Engineer: How does a nanobody grip a largely helical surface where charged side chains sit among small nonpolar patches? Covering the patches releases water, but burying the charges is costly unless they find partners. The target is a TfoX N-terminal domain-containing protein from an Actinomycetes bacterium.

Target sequence: MAATVEELFEEVATRLVAEGAERGRMLRSEGLKAGGRFFAFAKGHELVVKLPATRVRELVDCGAGEPFRSGGRVMKEWVTLRPSSSGALTHYVAEAREFVL

Starting nanobody: DVQLVESGGGLVNPGGSLRLSCAASGRTSNIFAMGWFRQAPGKEREFVVAIFKYDTTYDAVSLEGRFTISRDNAKNTVYLQINSLRPEDTAVYYCASIDRPYSSDILDPGAVDYWGQGTLVTVSS

The predicted pose of the binder on its target:
Amino acid sequence: MAATVEELFEEVATRLVAEGAERGRMLRSEGLKAGGRFFAFAKGHELVVKLPATRVRELVDCGAGEPFRSGGRVMKEWVTLRPSSSGALTHYVAEAREFVL
Amino acid sequence: DVQLVESGGGLVNPGGSLRLSCAASGRTSNIFAMGWFRQAPGKEREFVVAIFKYDTTYDAVSLEGRFTISRDNAKNTVYLQINSLRPEDTAVYYCASIDRPYSSDILDPGAVDYWGQGTLVTVSS
Repeated sequence: MAATVEELFEEVATRLVAEGAERGRMLRSEGLKAGGRFFAFAKGHELVVKLPATRVRELVDCGAGEPFRSGGRVMKEWVTLRPSSSGALTHYVAEAREFVL
Repeated sequence: DVQLVESGGGLVNPGGSLRLSCAASGRTSNIFAMGWFRQAPGKEREFVVAIFKYDTTYDAVSLEGRFTISRDNAKNTVYLQINSLRPEDTAVYYCASIDRPYSSDILDPGAVDYWGQGTLVTVSS
């Protein structure tokens, strides 16, 4: 059975917490924080990460991601992704962590 | 519930390599992570490396990448490749498994659900 993004995220989160990241609840999901700032969470088959606005635009423009909305508002520094592998998910989460550090 | 059997320990020269194996049997479908700890004489059991259900890996930074984990799912077996062996790597190496994806610091031996009996690695001085 193929893993969901949420299952892959849990493995990566467990690793990152061992490396000093923090868990927290975000939008009814378990998320990750660095320095008190959220940078990633997952729900179902979607990974949501915080990235610079230019990077978000790149991902949306190439079709890798979709705009993230909260309260009907497009969040310029957040993007929804559907990584198909642990490696891809790890890459995006690490990029997001670096952004908020 | 889960049985873990290690093999591959022995005496090696410094700078050498060794591969340990850990075969899992029983209720292996519940395993979230498998990995290796080690215990040197007079010291507490310490984390070495782990592999998660969907192939994420994590190794202790202090070991400088000399310890690599891999898995053969057809055999329910994980392997620990130890390279550039040093006398301080002398220890009993324990296979470990964890069923609980949401609870704990995997560096903590207290988080481990099942242990193997251990296999001794001795690096000559």

Analyst: Every structure and binding outcome here is computed, not measured. Numbering runs sequentially along each chain, without an antibody scheme.

In the starting model, binder F32 in CDR1 lies against target E10, E11 and T14. In CDR2, K53, Y54 and T56 hydrogen-bond to target E11, F52 covers target E11 and T14, and Y58 rests on target R15, A18 and E19. CDR3 reaches target E10 and T14.

Engineer: Relative to the start, is the Y102K variant a tighter or a looser binder?

Analyst: Neither; predicted affinity is about the same. Y102 in CDR3 rests against target E10. Lysine could in principle pair with that acid, but the variant has no reliable pose to show it. The start remains the current lead.

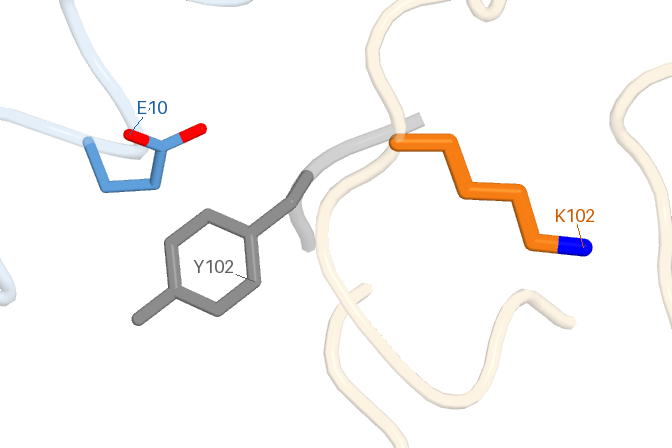
Y102K beside target E10, with the old side chain gray, the new one orange and the target blue. Dashes in these pictures mark polar contacts in a single prediction; a bond that most other predictions lack is treated as absent in the text.

Engineer: Would S104A bind more weakly or more strongly?

Analyst: Probably neither; the predictions are roughly equal. Neither serine nor alanine at this CDR3 position keeps a contact with the target, so the hydroxyl seems dispensable. The substitution is not kept.

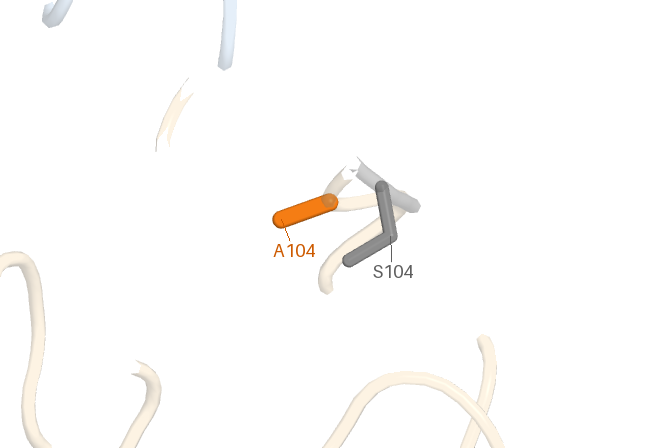
S104A, with no target residue near enough to draw.

Engineer: Suppose F52S+D55E+T57V are introduced. What happens to binding?

Analyst: It is predicted to weaken. In CDR2, F52 lies over target E11 and T14, while D55 and T57 only graze target E11 and R15, respectively. The variant cannot be placed reliably. Losing the ring is a plausible cause, though the three substitutions are not separated.

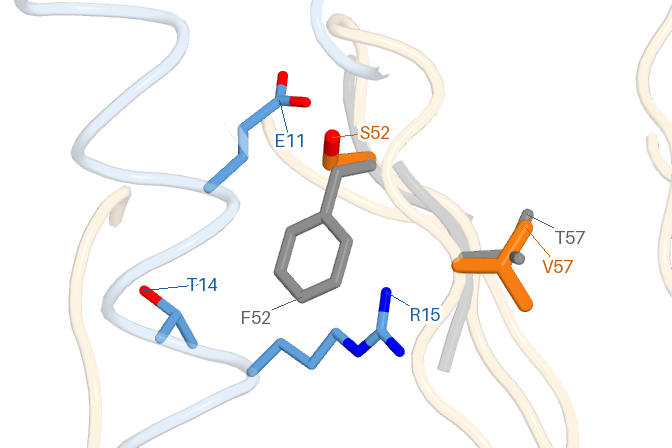
F52S and T57V laid onto the earlier pose, with target E11, T14 and R15.

Engineer: Is P101E+L107Y tighter or looser than the current lead?

Analyst: Looser, by prediction. In CDR3, P101 sits against target E10 and L107 brushes target A18. The new contacts are uncertain. Glutamate may repel target E10 and relax a loop that proline stiffens, or tyrosine may be too bulky.

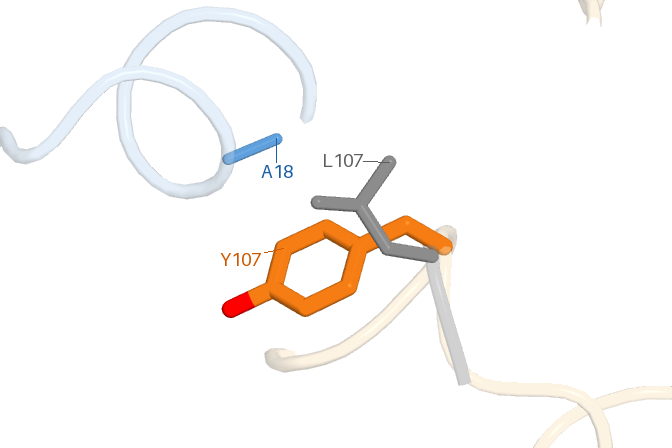
L107Y laid onto the earlier pose, beside target A18.

Engineer: Would F52H bind more weakly or more strongly?

Analyst: More weakly, the model suggests, and it yields no dependable pose. Histidine keeps a flat ring but is smaller and more polar. Phenylalanine probably makes a better cover for the methyl group of target T14 and the carbon stem of target E11.

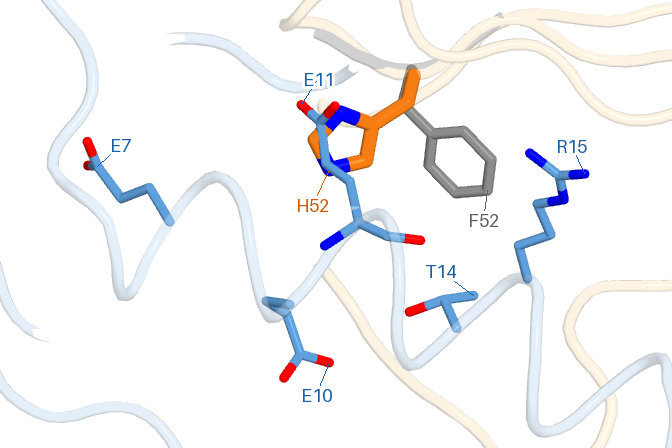
F52H laid onto the earlier pose, among target E7, E10, E11, T14 and R15.

Engineer: What happens with A33L+Y102K?

Analyst: Predicted binding improves, and this becomes the current lead. Binder position 102 trades packing against target E10 for a light touch on target R23. Position 33 in CDR1 makes no lasting target contact as either residue, so the contacts do not explain the gain. Since Y102K alone changes little, leucine appears to matter, by itself or together with lysine, perhaps by supporting the binding loops.

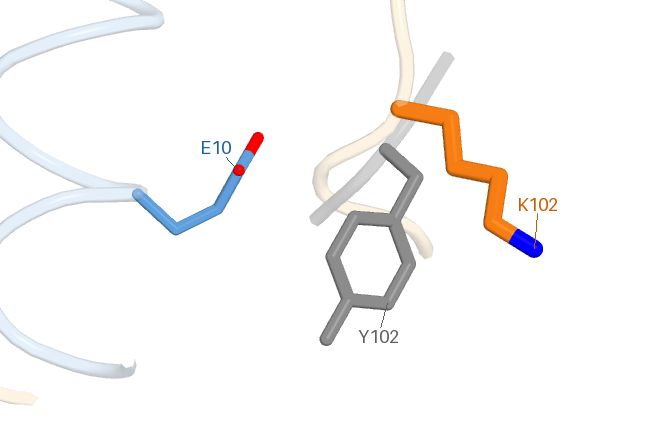
Y102K with target E10.

Engineer: Is D55R a tighter or a looser binder than that lead?

Analyst: Much looser in the prediction. D55 only skims target E11, and although arginine might seem a natural partner for that acid, no trustworthy pose emerges. So slight a contact does not explain the loss; the long side chain may disturb CDR2.

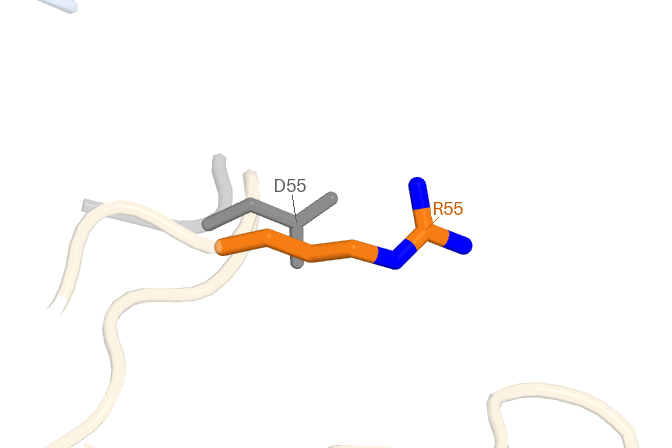
D55R laid onto the earlier pose, with no target residue near enough to draw.

Engineer: Would T56Q be weaker or stronger?

Analyst: Far weaker, as modelled. T56 in CDR2 hydrogen-bonds to target E11 through both backbone and side chain. The glutamine variant has no settled placement. It is still polar, so its extra length may be the problem in this close space.

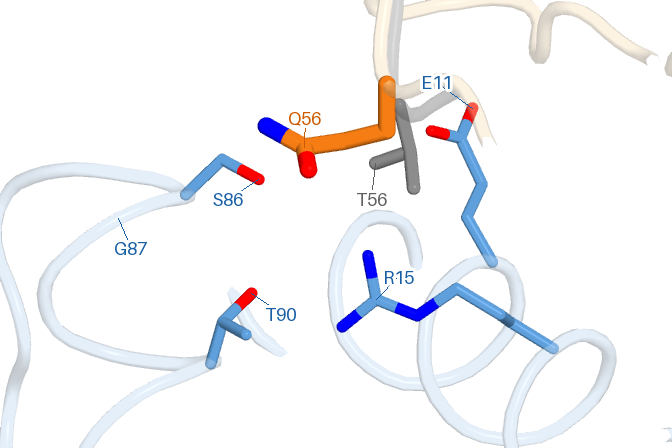
T56Q laid onto the earlier pose, with target E11, R15, S86, G87 and T90.

Engineer: Suppose D105S is introduced. How does binding respond?

Analyst: It is expected to improve greatly, making this the current lead. D105 in CDR3 grazes target A18, and serine lightly touches both V17 and A18 there. Elsewhere, binder F52 gains packing against target R15 and K102 gains a backbone hydrogen bond to target R23, while T56 loses its packing against target E11. Removing a charge beside a nonpolar patch plausibly lets the loops seat better.

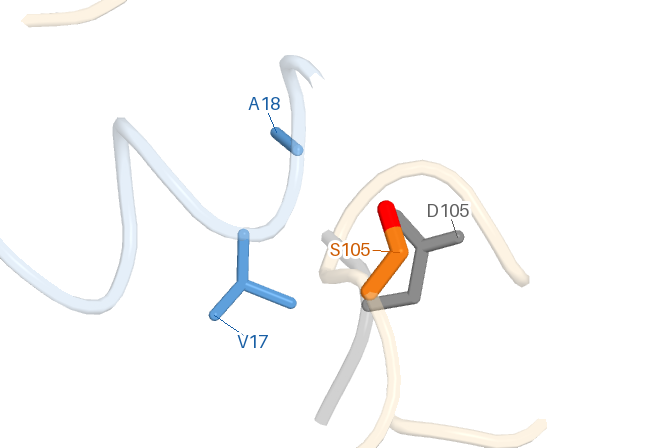
D105S beside target V17 and A18.

Engineer: Is T56A+S104A+D108G tighter or looser?

Analyst: Tighter, by prediction, and all three carry forward into the current lead. Binder position 56 gives up its hydrogen bond to target E11, with alanine just brushing target E11 and R15. In CDR3, position 104 loses a faint contact with target V17, and 108 has no steady contact before or after. The contacts do not explain the gain, and no single substitution can take credit, but the threonine's hydrogen bond appears dispensable here.

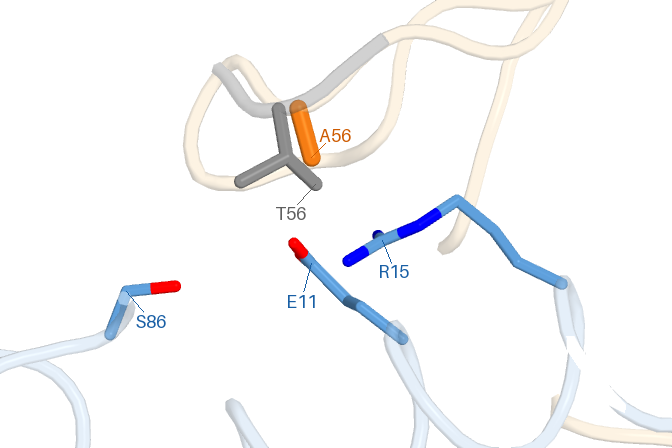
T56A with target E11, R15 and S86.

Engineer: Would D55G bind more weakly or more strongly?

Analyst: Probably neither; computed binding is roughly equal, so D55 stays. The aspartate has no persistent target contact in this lead, and glycine only grazes target E11. The acid seems unnecessary, which suggests that arginine's trouble lies in its bulk or positive charge.

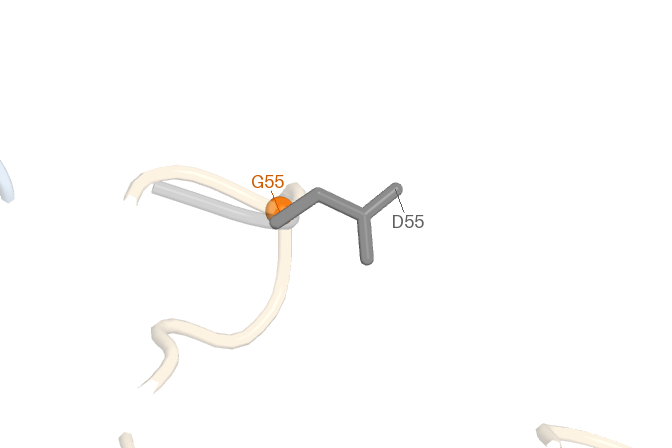
D55G, with no target residue near enough to draw.

Engineer: What would L33V do to binding?

Analyst: It is predicted to weaken it sharply. L33 now touches target T14, but only lightly, and the valine variant has no reliable pose. Valine is shorter and branches nearer the backbone, so it may fail to fill a space that supports the loops.

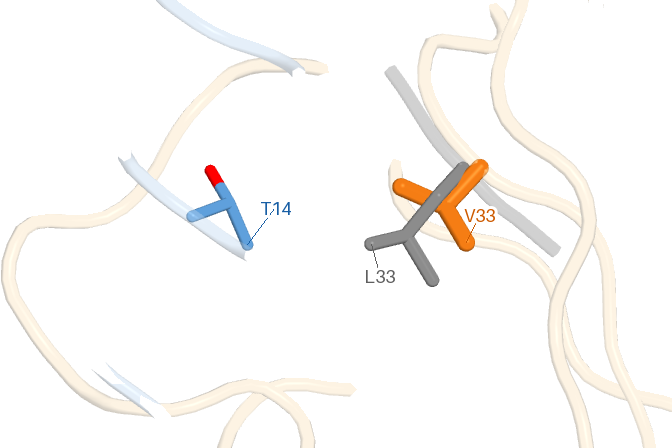
L33V beside target T14.

Engineer: Is I106L tighter or looser than the current lead?

Analyst: Far looser in the model. I106 in CDR3 presses against target T14, whereas leucine loses that contact and merely skims target V17. The two side chains are isomers, so the fit probably depends on where they branch.

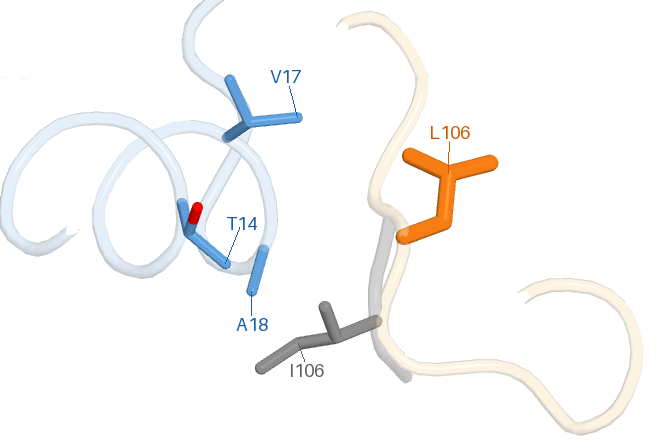
I106L with target T14, V17 and A18.

Engineer: Would Y54M+L107Q be weaker or stronger?

Analyst: Much weaker is the prediction. Y54 lies across target A3, E7, L8 and E11, with a hydrogen bond to E7 and a backbone one to E11. Binder L107 now rests on target A18. The variant's contacts are unresolved, but methionine lacks the ring and hydroxyl, and glutamine brings a polar amide to a nonpolar spot. Either could be responsible.

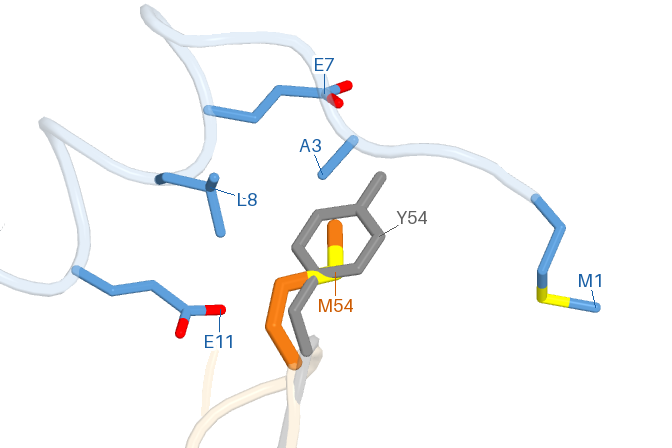
Y54M among target M1, A3, E7, L8 and E11.

Engineer: Suppose F52L+A104I+L107I go in. What happens?

Analyst: Modelled binding falls steeply, with no dependable pose. F52 spans target E11, T14 and R15, L107 meets target A18, and A104 holds no contact. All three stay nonpolar, so shape or size is the likely issue. The result fits the other losses on replacing F52, without isolating that substitution.

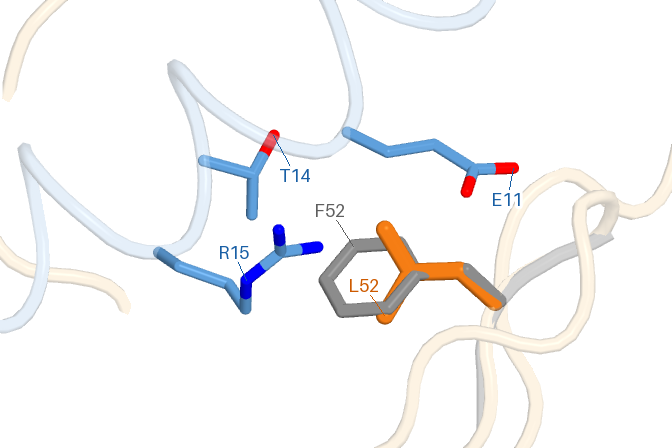
F52L laid onto the earlier pose, with target E11, T14 and R15.

Engineer: Is L33A+K102R+S103A tighter or looser?

Analyst: Far looser, as computed. In the lead, L33 brushes target T14, K102 makes its backbone hydrogen bond to target R23, and S103 grazes target V17 and R23. The variant cannot be positioned with confidence. Shortening L33 is a reasonable suspect given L33V, though either CDR3 substitution may contribute.

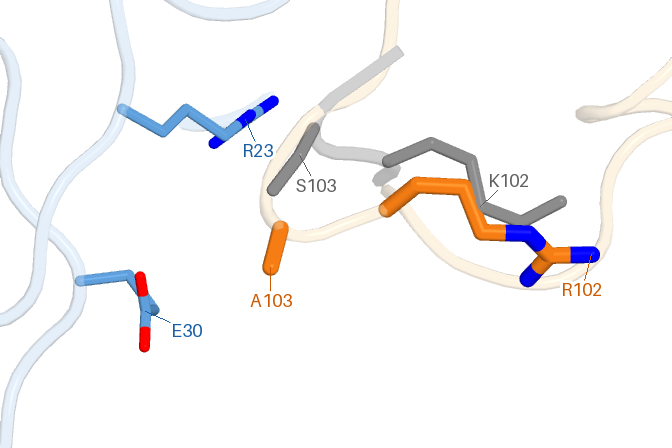
S103A and K102R with target R23 and E30.

Engineer: Which design comes out best overall?

Analyst: The one carrying A33L+T56A+Y102K+S104A+D105S+D108G. It is predicted to bind far better than the start, and its interface is modelled with confidence.

Final sequence: DVQLVESGGGLVNPGGSLRLSCAASGRTSNIFLMGWFRQAPGKEREFVVAIFKYDATYDAVSLEGRFTISRDNAKNTVYLQINSLRPEDTAVYYCASIDRPKSASILGPGAVDYWGQGTLVTVSS

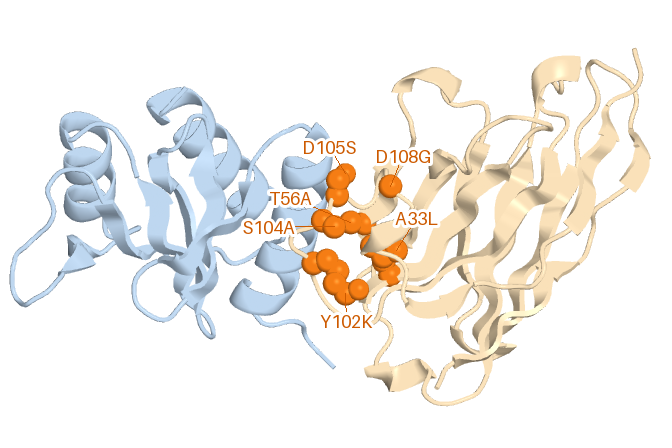
The final complex, with the target pale blue, the binder pale orange and side chains that differ from the start as orange spheres.

Engineer: So what does this target want from a binder?

Analyst: The predictions favor aromatic rings spread along its helical face: binder F32 and F52 around target E11 and T14, Y54 by target E7 and L8, and Y58 over target R15, A18 and E19. The case for F32 and Y58 rests on contacts alone. Backbone hydrogen bonds serve the charged groups, from binder K53 and Y54 to target E11 and from K102 to target R23.

In CDR3, they favor proline at 101 against target E10, isoleucine at 106 against target T14, leucine at 107 against target A18, and a small neutral serine at 105. Binder position 33 does best with leucine despite little direct contact, and 56 with something compact.

They disfavor an acid beside target V17 and A18, long side chains at binder 55 or 56, shortening L33 and replacing F52. Even a swap between similar nonpolar side chains can cost a great deal of predicted binding, so shape deserves as much attention as polarity.